Sequence changes in a two-helix binder against a DUF1440 domain-containing protein

The surface covered by the binder was a largely greasy, helical face of a DUF1440 domain-containing protein from Actinomycetota, fringed by polar and charged side chains and by a short loop. The binder was a minibinder of 65 residues. The two starting sequences were as follows.

Target sequence: MRIDRRRTARGALAGAAAAAIWALQQPLDKRVFGSRYDDVELLGRFVTGERGGWFAPGLALHVQNGALFGAVYAQLSPSLPGPPAARGAALALAEHVALWPLGRLSDRHHPGRAKLPVLTGSRRAFWQAVWRHALFGVLLGELEHRLNGPPPPPAVEPEPDDPLQQYVSRNGHGDLERAAVGRG

Starting binder sequence: DVEGLISLYLQNKASMVAVMARDARSARDSDGDDDDDEDRRENARHFLRVQARNGRRLLELISDD

Computed backbone of the complex, before any changes:
Amino acid sequence: MRIDRRRTARGALAGAAAAAIWALQQPLDKRVFGSRYDDVELLGRFVTGERGGWFAPGLALHVQNGALFGAVYAQLSPSLPGPPAARGAALALAEHVALWPLGRLSDRHHPGRAKLPVLTGSRRAFWQAVWRHALFGVLLGELEHRLNGPPPPPAVEPEPDDPLQQYVSRNGHGDLERAAVGRG
Amino acid sequence: DVEGLISLYLQNKASMVAVMARDARSARDSDGDDDDDEDRRENARHFLRVQARNGRRLLELISDD
Repeated sequence: MRIDRRRTARGALAGAAAAAIWALQQPLDKRVFGSRYDDVELLGRFVTGERGGWFAPGLALHVQNGALFGAVYAQLSPSLPGPPAARGAALALAEHVALWPLGRLSDRHHPGRAKLPVLTGSRRAFWQAVWRHALFGVLLGELEHRLNGPPPPPAVEPEPDDPLQQYVSRNGHGDLERAAVGRG
Repeated sequence: DVEGLISLYLQNKASMVAVMARDARSARDSDGDDDDDEDRRENARHFLRVQARNGRRLLELISDD
């Protein structure tokens, strides 16, 4: 279903912007958490390894990752409960928790690992990333909501407990459904 | 399209895991400094091509072209 390309594009834009803000504030959160863990460096060193020059490729990759996450978020957001900021934060934090075990793989096999801080067992880095993902998710949720407004109705109308709702679905359904089928 | 977008997201994450897996195999096989550096550069170029492809696919999925 491609009917929401505009909403998805706006989600990607919101994610890119949120990821940029994430990157801009990393110097601050490094001081607050006492950890030099830098997600731009982590991504950039996939390209540069132990060499310098990771910032430009890292930032590009970080913004691309944010855009991709924001696009996915825009598609999933109508199915999530709660206010936009909470929906964004919940999804971003779920990603963090799900992917955090990969820190062990990174510590052992990342091509730039000699220059990167060890993530396994680092409570500071874990909570630093919780902050970053919460910030990102809140910004993404708010920006996406402002860009897209209310989510569209579900593609499948709920079976109504209420005859009026079933009645409305039937009356509004006919001609619009023919146009959608004609989409070919 | 939702399925394609989620698949792209997962492929993007998997590409990072794949880089680390290739590095692990190369580290076990390496015997010289220049060969290690060249292997890492080749792995980095492959990673970049995958990321560029993923970026283009994202643009295609959200574009009306």

The centre of the target surface was formed by L43, F46, V47, L61, L68, A71 and V72, with L99, L102 and L105 extending it. Around this lay R5, Q64, N65, E95, H109 and R113, together with the loop residues R51, H110 and P111. The binder met it with two helices. Helix 1 placed L5, L8, Y9, M16, V19 and M20 on the greasy centre, while K13 and D23 paired with target E95 and R113. Helix 2 contributed F47, L48, L58 and I62, and Q51 hydrogen-bonded to target Q64. All structures, and all verdicts on whether a replacement helped, hurt or made no difference, were computed and not measured. Each variant was built on the best design so far, here called the baseline, which was at first the starting binder.

Grafting L8F onto the baseline was predicted to loosen its grip on the target severely, so L8 was kept. Position 8 lies in helix 1, where the leucine packed against target L68. The phenylalanine still packed there, so the contacts alone do not account for the drop. The larger aromatic ring may simply have fitted this spot less well than the leucine.

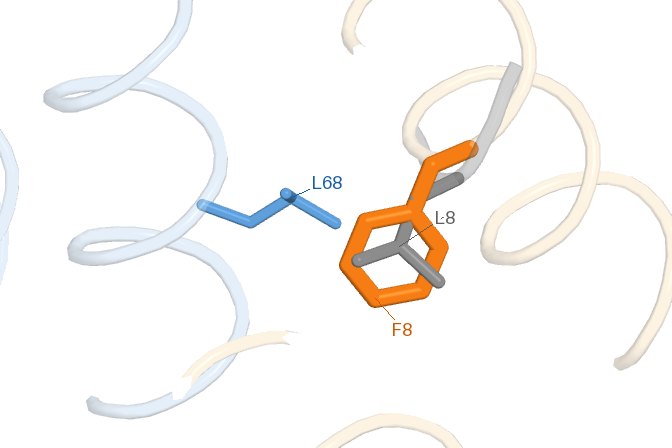
L8F in close-up, with the old side chain in gray, the new one in orange and target residue L68 in blue. Here and below, any dashes link polar atoms that lie close in one sampled model; the text counts only contacts that most of the models share.

The combination Y9V + V17Y + F47W + G55Q was, by prediction, a heavy loss for binding, and the baseline stood. In the baseline, Y9 packed on target L68 and V72 and hydrogen-bonded to E95, V17 packed on L102, and F47 of helix 2 packed on F46, V47 and L61. G55 lay near Q64 with little contact. The variant could not be placed reliably on the target, so its new contacts are unknown and the loss cannot be assigned to any one replacement.

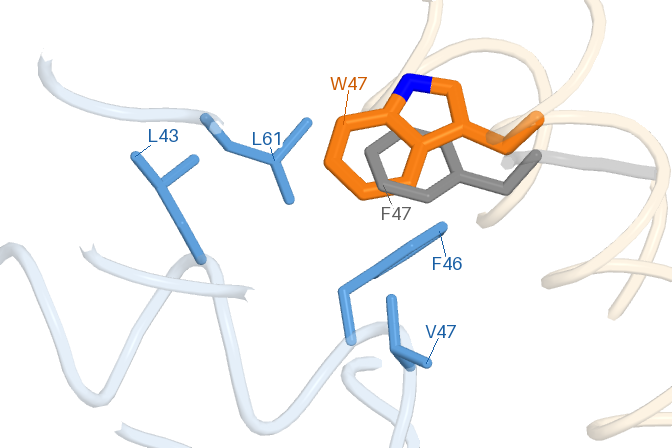
F47W in close-up, with target residues L43, F46, V47 and L61.

Versus the baseline, the K13R + V17A + Q51W + E60D variant was predicted to be the weaker binder, and it was set aside. R13 kept both the salt bridge with target E95 and the packing on L99, as expected when one positive charge replaces another. A17, however, no longer held L102. W51 gave up its side chain's hydrogen bond to Q64 for packing on L61, Q64 and N65, while its backbone hydrogen bond to Q64 remained. E60 had only grazed target R5, and D60 lost even that. N12 also let go of N65 and L68. The shortened side chain at position 17 may have contributed, but the four changes were not separated.

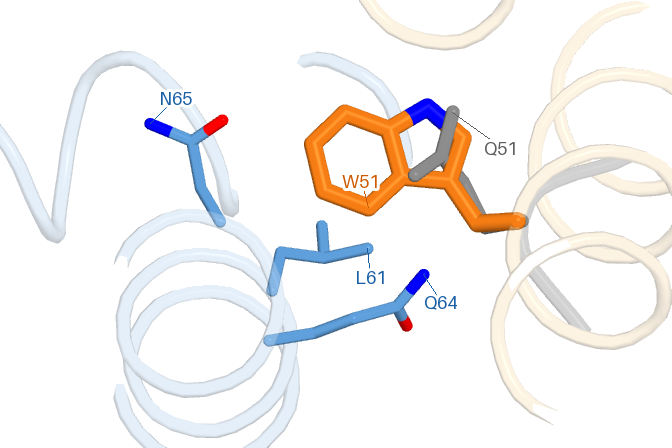
Q51W in close-up, with target residues L61, Q64 and N65.

The substitution set L5K + M16R + Q51H + I62M was computed to underperform the baseline by a wide margin, and was not carried forward. L5 had packed on target A71 and V72. K5 instead formed a salt bridge with target D4 and packed on T8, A71 and Q75. R16 still touched L43 and F46, H51 lost the side-chain hydrogen bond to Q64, and M62 kept the contacts of I62 with T8 and A9. Two positive charges had thus entered helix 1 where greasy side chains had been. A likely reason is the cost of burying them, which the single new salt bridge would not have repaid.

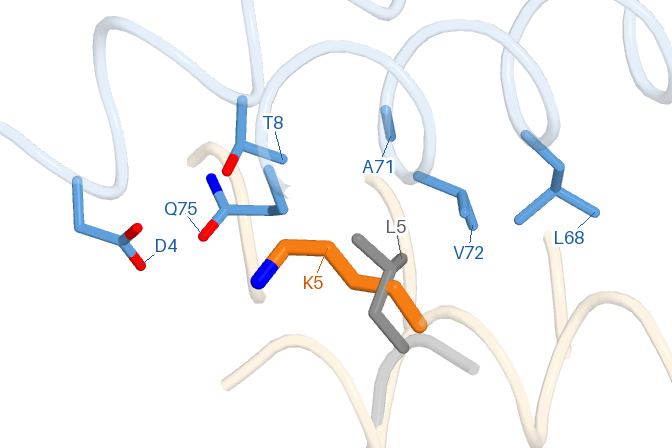
L5K in close-up, with target residues D4, T8, L68, A71, V72 and Q75.

The Y9E + N12I + L58V + D64Y variant was predicted to show far weaker binding than the baseline, which therefore remained in place. Y9 and N12 sit a turn apart on helix 1, and in the baseline they hydrogen-bonded to target E95 and N65 respectively while both packed on L68. L58 of helix 2 packed on A67 and L68, and D64, near the binder's end, scarcely met R5. No dependable arrangement was predicted for the variant. One plausible factor is that E9 would have brought a negative charge towards the negative E95, but the other three changes could equally have mattered.

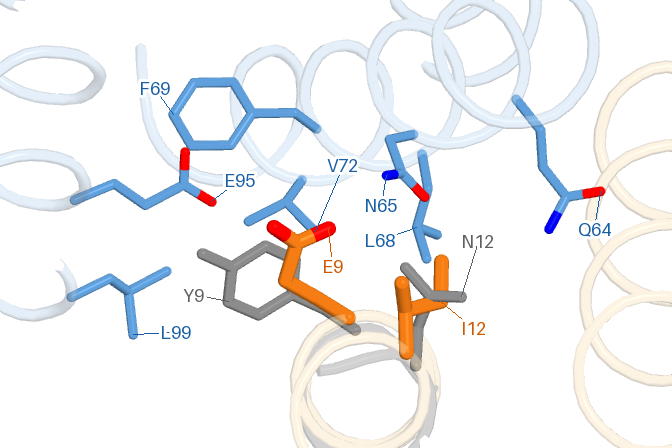
Y9E and N12I in close-up, with target residues Q64, N65, L68, F69, V72, E95 and L99.

If the binder took on K13E + R41V + N54S + L58Y, its predicted engagement with the target would be badly impaired, and the baseline was retained. K13 had paired with target E95 and packed on L99. R41, in helix 2, lay near R51, a neighbour of the same charge, and N54 made little contact with Q64. L58 packed on A67 and L68. The pose of the variant was again too uncertain to read. The charge reversal at position 13 would set two negative side chains against each other, which is a reasonable suspicion but not an isolated cause.

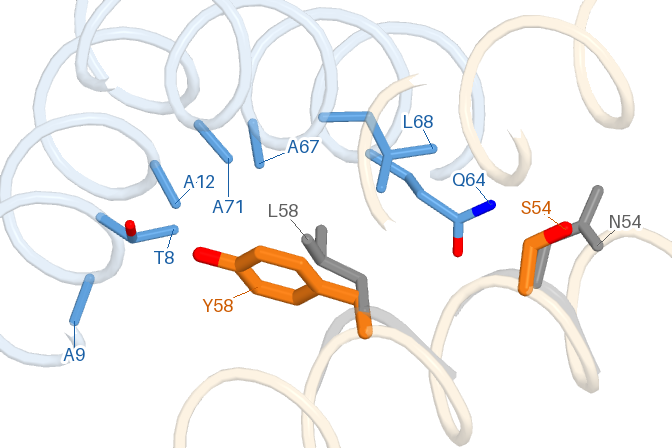
L58Y and N54S in close-up, with target residues T8, A9, A12, Q64, A67, L68 and A71.

Grafting I62V onto the baseline was predicted to leave its grip on the target essentially unchanged, and I62 was kept. This residue lies near the end of helix 2, where it packed on target T8 and A9. V62 made the same contacts. Both side chains are branched and greasy, and the valine is only slightly smaller, so the small loss of bulk was apparently tolerated here.

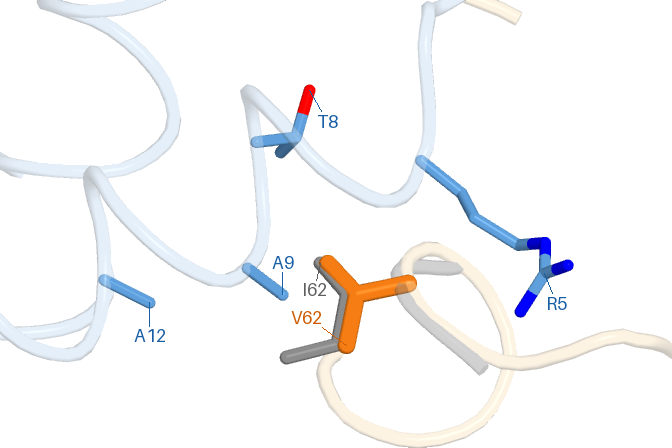
I62V in close-up, with target residues R5, T8, A9 and A12.

Y9F was predicted to be close to binding-neutral, and the baseline kept its tyrosine. Y9 packed on target L68 and V72 and hydrogen-bonded to E95. F9 gave up that hydrogen bond, kept the packing and added F69. Since nothing else was replaced, the result suggests that the hydroxyl group contributed little overall, or that the extra greasy contact made up for its absence.

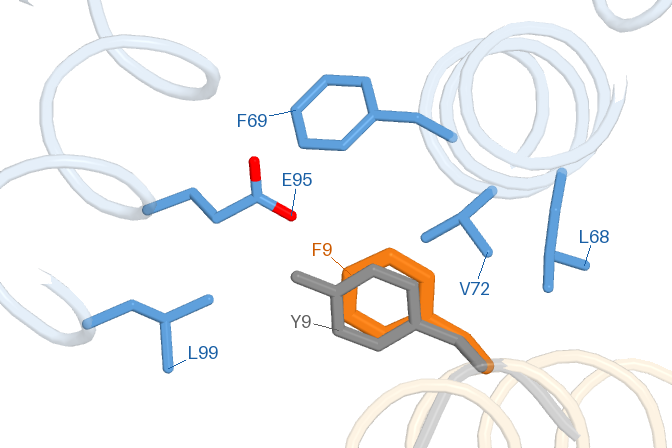
Y9F in close-up, with target residues L68, F69, V72, E95 and L99.

Versus the baseline, the Q51E variant was predicted to be the weaker binder, and Q51 was retained. The contacts hardly differed: E51, like Q51, packed on target L61 and hydrogen-bonded to Q64 through both its backbone and its side chain. What changed was the charge. A negative side chain with no positive partner among its contacts, set beside a leucine, may have cost more than the neutral glutamine did.

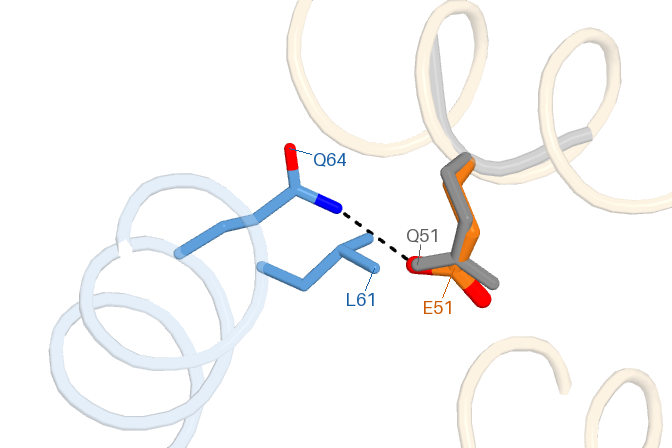
Q51E in close-up, with target residues L61 and Q64.

The substitution M20F was computed to outperform the baseline, and it was carried forward as the new one. Position 20 lies in the second half of helix 1, and M20 already touched target F46, L105, S106, H109 and H110. F20 touched the same five residues. Nearby, D23 gained packing on H109, R40 was no longer close to the like-charged R113, and Q51 lost its side-chain hydrogen bond to Q64. The gain may reflect an aromatic ring suiting a site lined by a phenylalanine and two histidines.

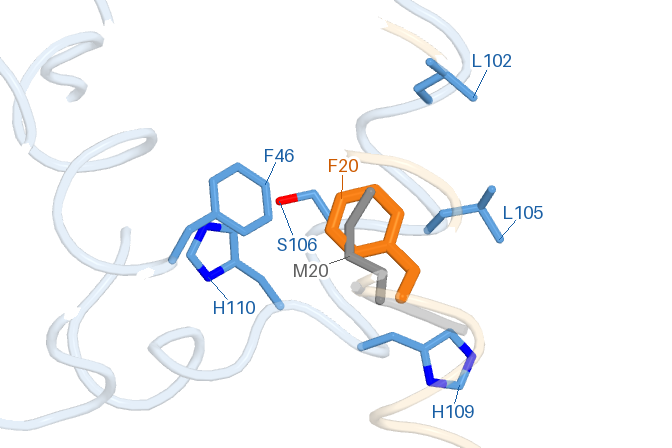
M20F in close-up, with target residues F46, L102, L105, S106, H109 and H110.

The K13Q + F20Y + E60R + S63T variant was predicted to show binding on par with the baseline, which was left as it was. Q13 lost the salt bridge with target E95 and only brushed E95 and L99. Y20 kept all five contacts of F20, R60 stayed at the margin near R5, and T63 preserved the backbone hydrogen bond to R5. D23 gained a hydrogen bond to H109. The set as a whole was tolerated, although a small cost at one position could have been hidden by a benefit at another.

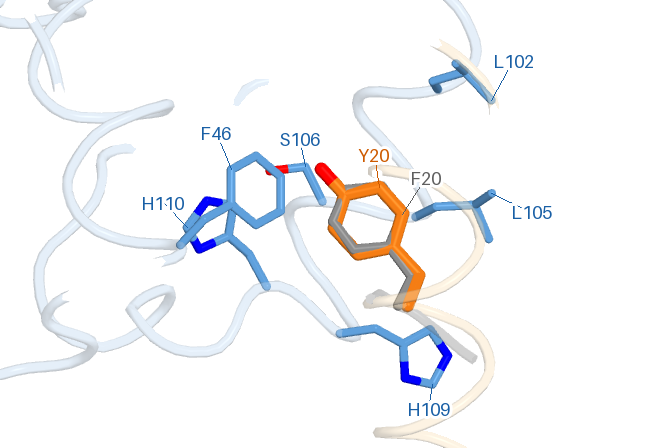
F20Y in close-up, with target residues F46, L102, L105, S106, H109 and H110.

If the binder took on K13S + F20M + R41P + A44H, its predicted engagement with the target would be greatly impaired, and the set was not adopted. S13 had no steady contact in place of the salt bridge with target E95. M20 restored the original side chain and its five contacts, while H44 packed on V47 and P111 and hydrogen-bonded to the backbone of F46. P41 met nothing, V17 lost L102 and F47 lost L61. Proline is poorly suited to the middle of a helix, so R41P may have disturbed helix 2, but the combination leaves this unproven.

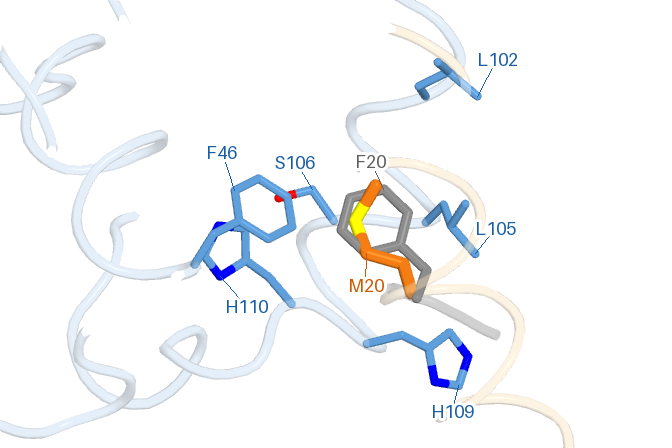
F20M in close-up, with target residues F46, L102, L105, S106, H109 and H110.

Grafting A24E + E60D + I62M + S63G onto the baseline was predicted to loosen its grip on the target, so none of the four was kept. E24, in helix 1, still packed on target H109, as A24 had. D60 remained marginal near R5, and M62 reached A12 besides T8 and A9. G63 lost the backbone hydrogen bond to R5 that S63 had made. That loss, perhaps aided by the flexibility of glycine, is a possible reason, though the variant does not single it out.

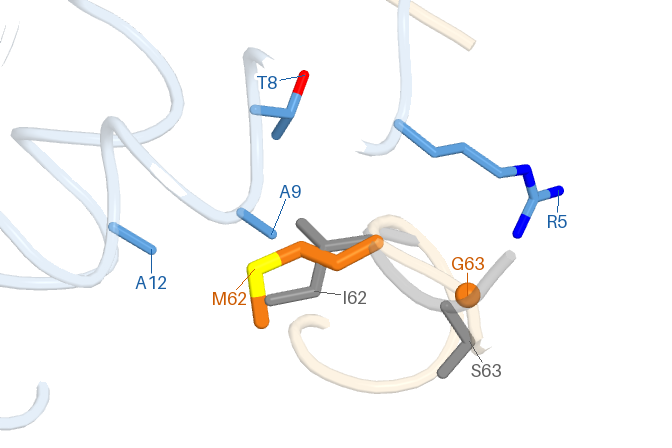
I62M and S63G in close-up, with target residues R5, T8, A9 and A12.

The combination M16Y + A24R + S26A + D64E was, by prediction, a gain for binding, and all four replacements entered the baseline. M16 had packed on target L43 and F46. Y16 kept both and added packing on N65 and a hydrogen bond to it. R24 packed on H109 as A24 had, A26 stayed clear of the target, and E64 formed a salt bridge with R5 that D64 had not made. V17 lost its packing on L102. The new polar contacts of Y16 and E64 offer a likely explanation, but the share of each replacement is unknown.

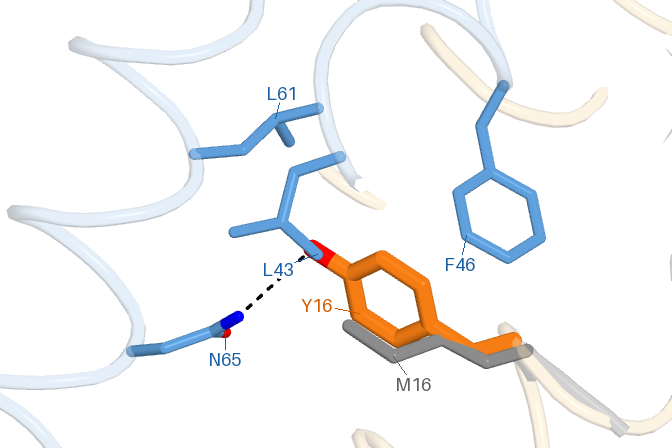
M16Y in close-up, with target residues L43, F46, L61 and N65.

Versus the baseline, the L5V + L8R + F20Y + F47M variant was predicted to be the weaker binder, and it was rejected. V5 kept target A71 and V72, and Y20 kept all the contacts of F20. R8 barely reached L68, and M47 held only F46 after losing V47 and L61. The losses thus fell mainly at positions 8 and 47, where a charged side chain and a non-aromatic one replaced greasy residues that had fitted the target. This is a plausible reading, not a separated effect.

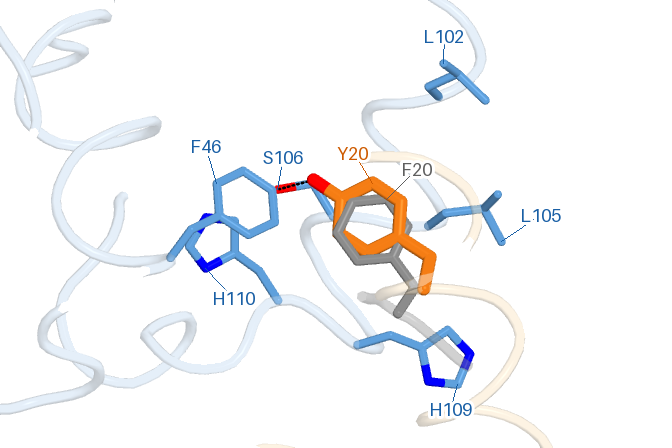
F20Y in close-up, with target residues F46, L102, L105, S106, H109 and H110.

The substitution V19F was computed to underperform the baseline heavily, and V19 stayed. This helix 1 residue packed on target F46 and P111, and F19 touched both as well. Around it, however, Y16 lost its packing on N65 and D23 its packing on P111. The bulk of the phenylalanine may have pushed neighbouring side chains out of place.

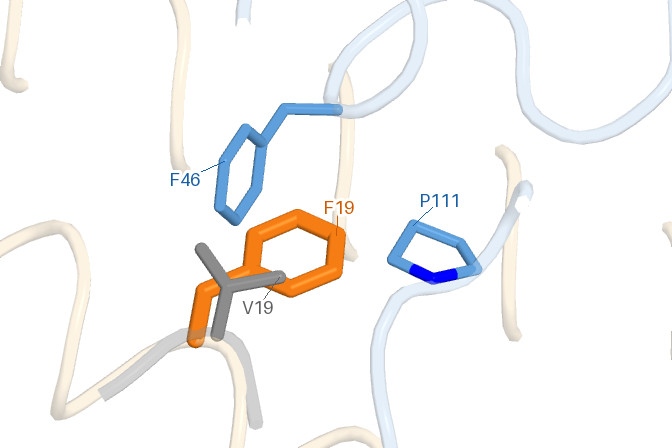
V19F in close-up, with target residues F46 and P111.

The A44V variant was predicted to show binding about on par with the baseline, and the alanine was kept. A44, in helix 2, packed on target V47, and so did V44. The salt bridge between E64 and target R5 was no longer seen, while D23 gained packing on H109. The slightly larger greasy side chain appeared to be accepted, with no clear net benefit.

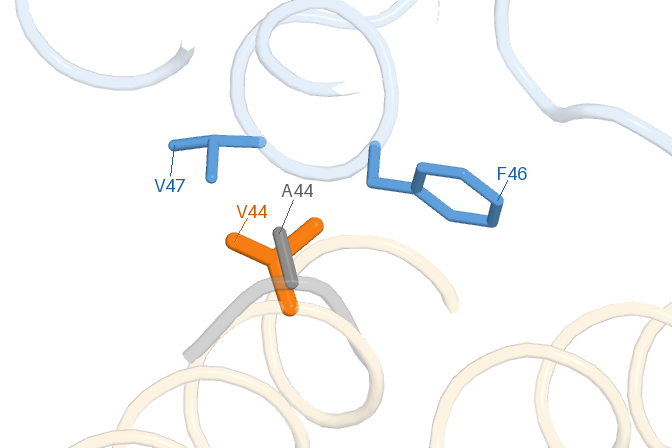
A44V in close-up, with target residues F46 and V47.

If the binder took on Y9M + F20Q + R24I + G55K, its predicted engagement with the target would be strongly impaired, and the baseline was left unchanged. M9 lost the hydrogen bond to target E95 but packed on L68, F69 and V72. Q20 dropped S106 while keeping F46, L105, H109 and H110. I24 still packed on H109, and K55 remained marginal near Q64. Placing a polar, non-aromatic side chain at position 20 is a likely contributor, though the other changes cannot be excluded.

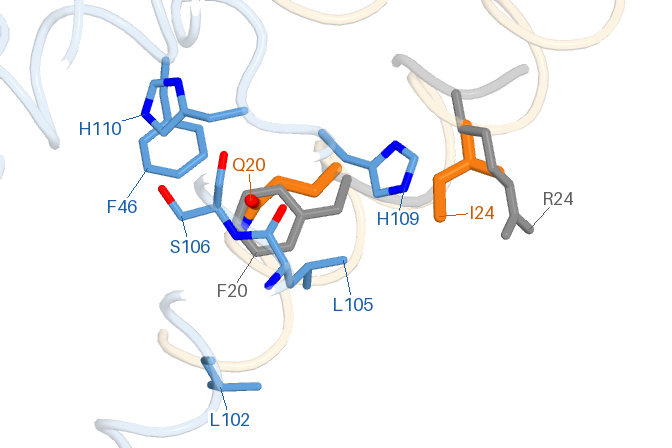
F20Q and R24I in close-up, with target residues F46, L102, L105, S106, H109 and H110.

The best design overall was therefore the starting binder carrying M16Y, M20F, A24R, S26A and D64E, and it was predicted to bind far better than the start.

Final binder sequence: DVEGLISLYLQNKASYVAVFARDRRAARDSDGDDDDDEDRRENARHFLRVQARNGRRLLELISED

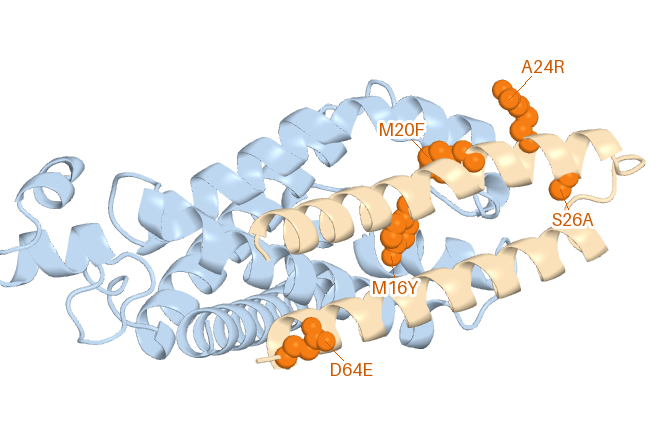
The whole final complex, with the target in pale blue, the binder in pale orange and the side chains that differ from the start as orange spheres.

Taken together, the predictions favour a binder that lays a greasy stripe of helix 1 along target L68, A71, V72 and F46. Leucine is preferred at position 8, where phenylalanine alone was costly, and valine at 19, where phenylalanine was too. Position 20 favours phenylalanine over methionine, and tyrosine was tolerated there in one combination. Position 9 seems to need its aromatic ring more than its hydroxyl group, since only phenylalanine replaced tyrosine without a predicted loss. On helix 2, position 62 accepts isoleucine or valine and position 44 accepts alanine or valine, whereas F47 and L58 were replaced only in variants predicted to bind less well.

The polar rim asks for more selective chemistry. Neutral glutamine is favoured at position 51, facing Q64. Tyrosine at 16 and glutamate at 64 can reach N65 and R5, but they proved favourable only as part of a set. The pairing of K13 with E95 is sensible but perhaps not essential, because glutamine was tolerated there in combination. What the predictions advise against is extra bulk at positions 8 and 19 and an unpaired negative charge at 51. With less certainty, because the edits came in combinations, they also advise against charged side chains at positions 5 and 8 and proline within helix 2.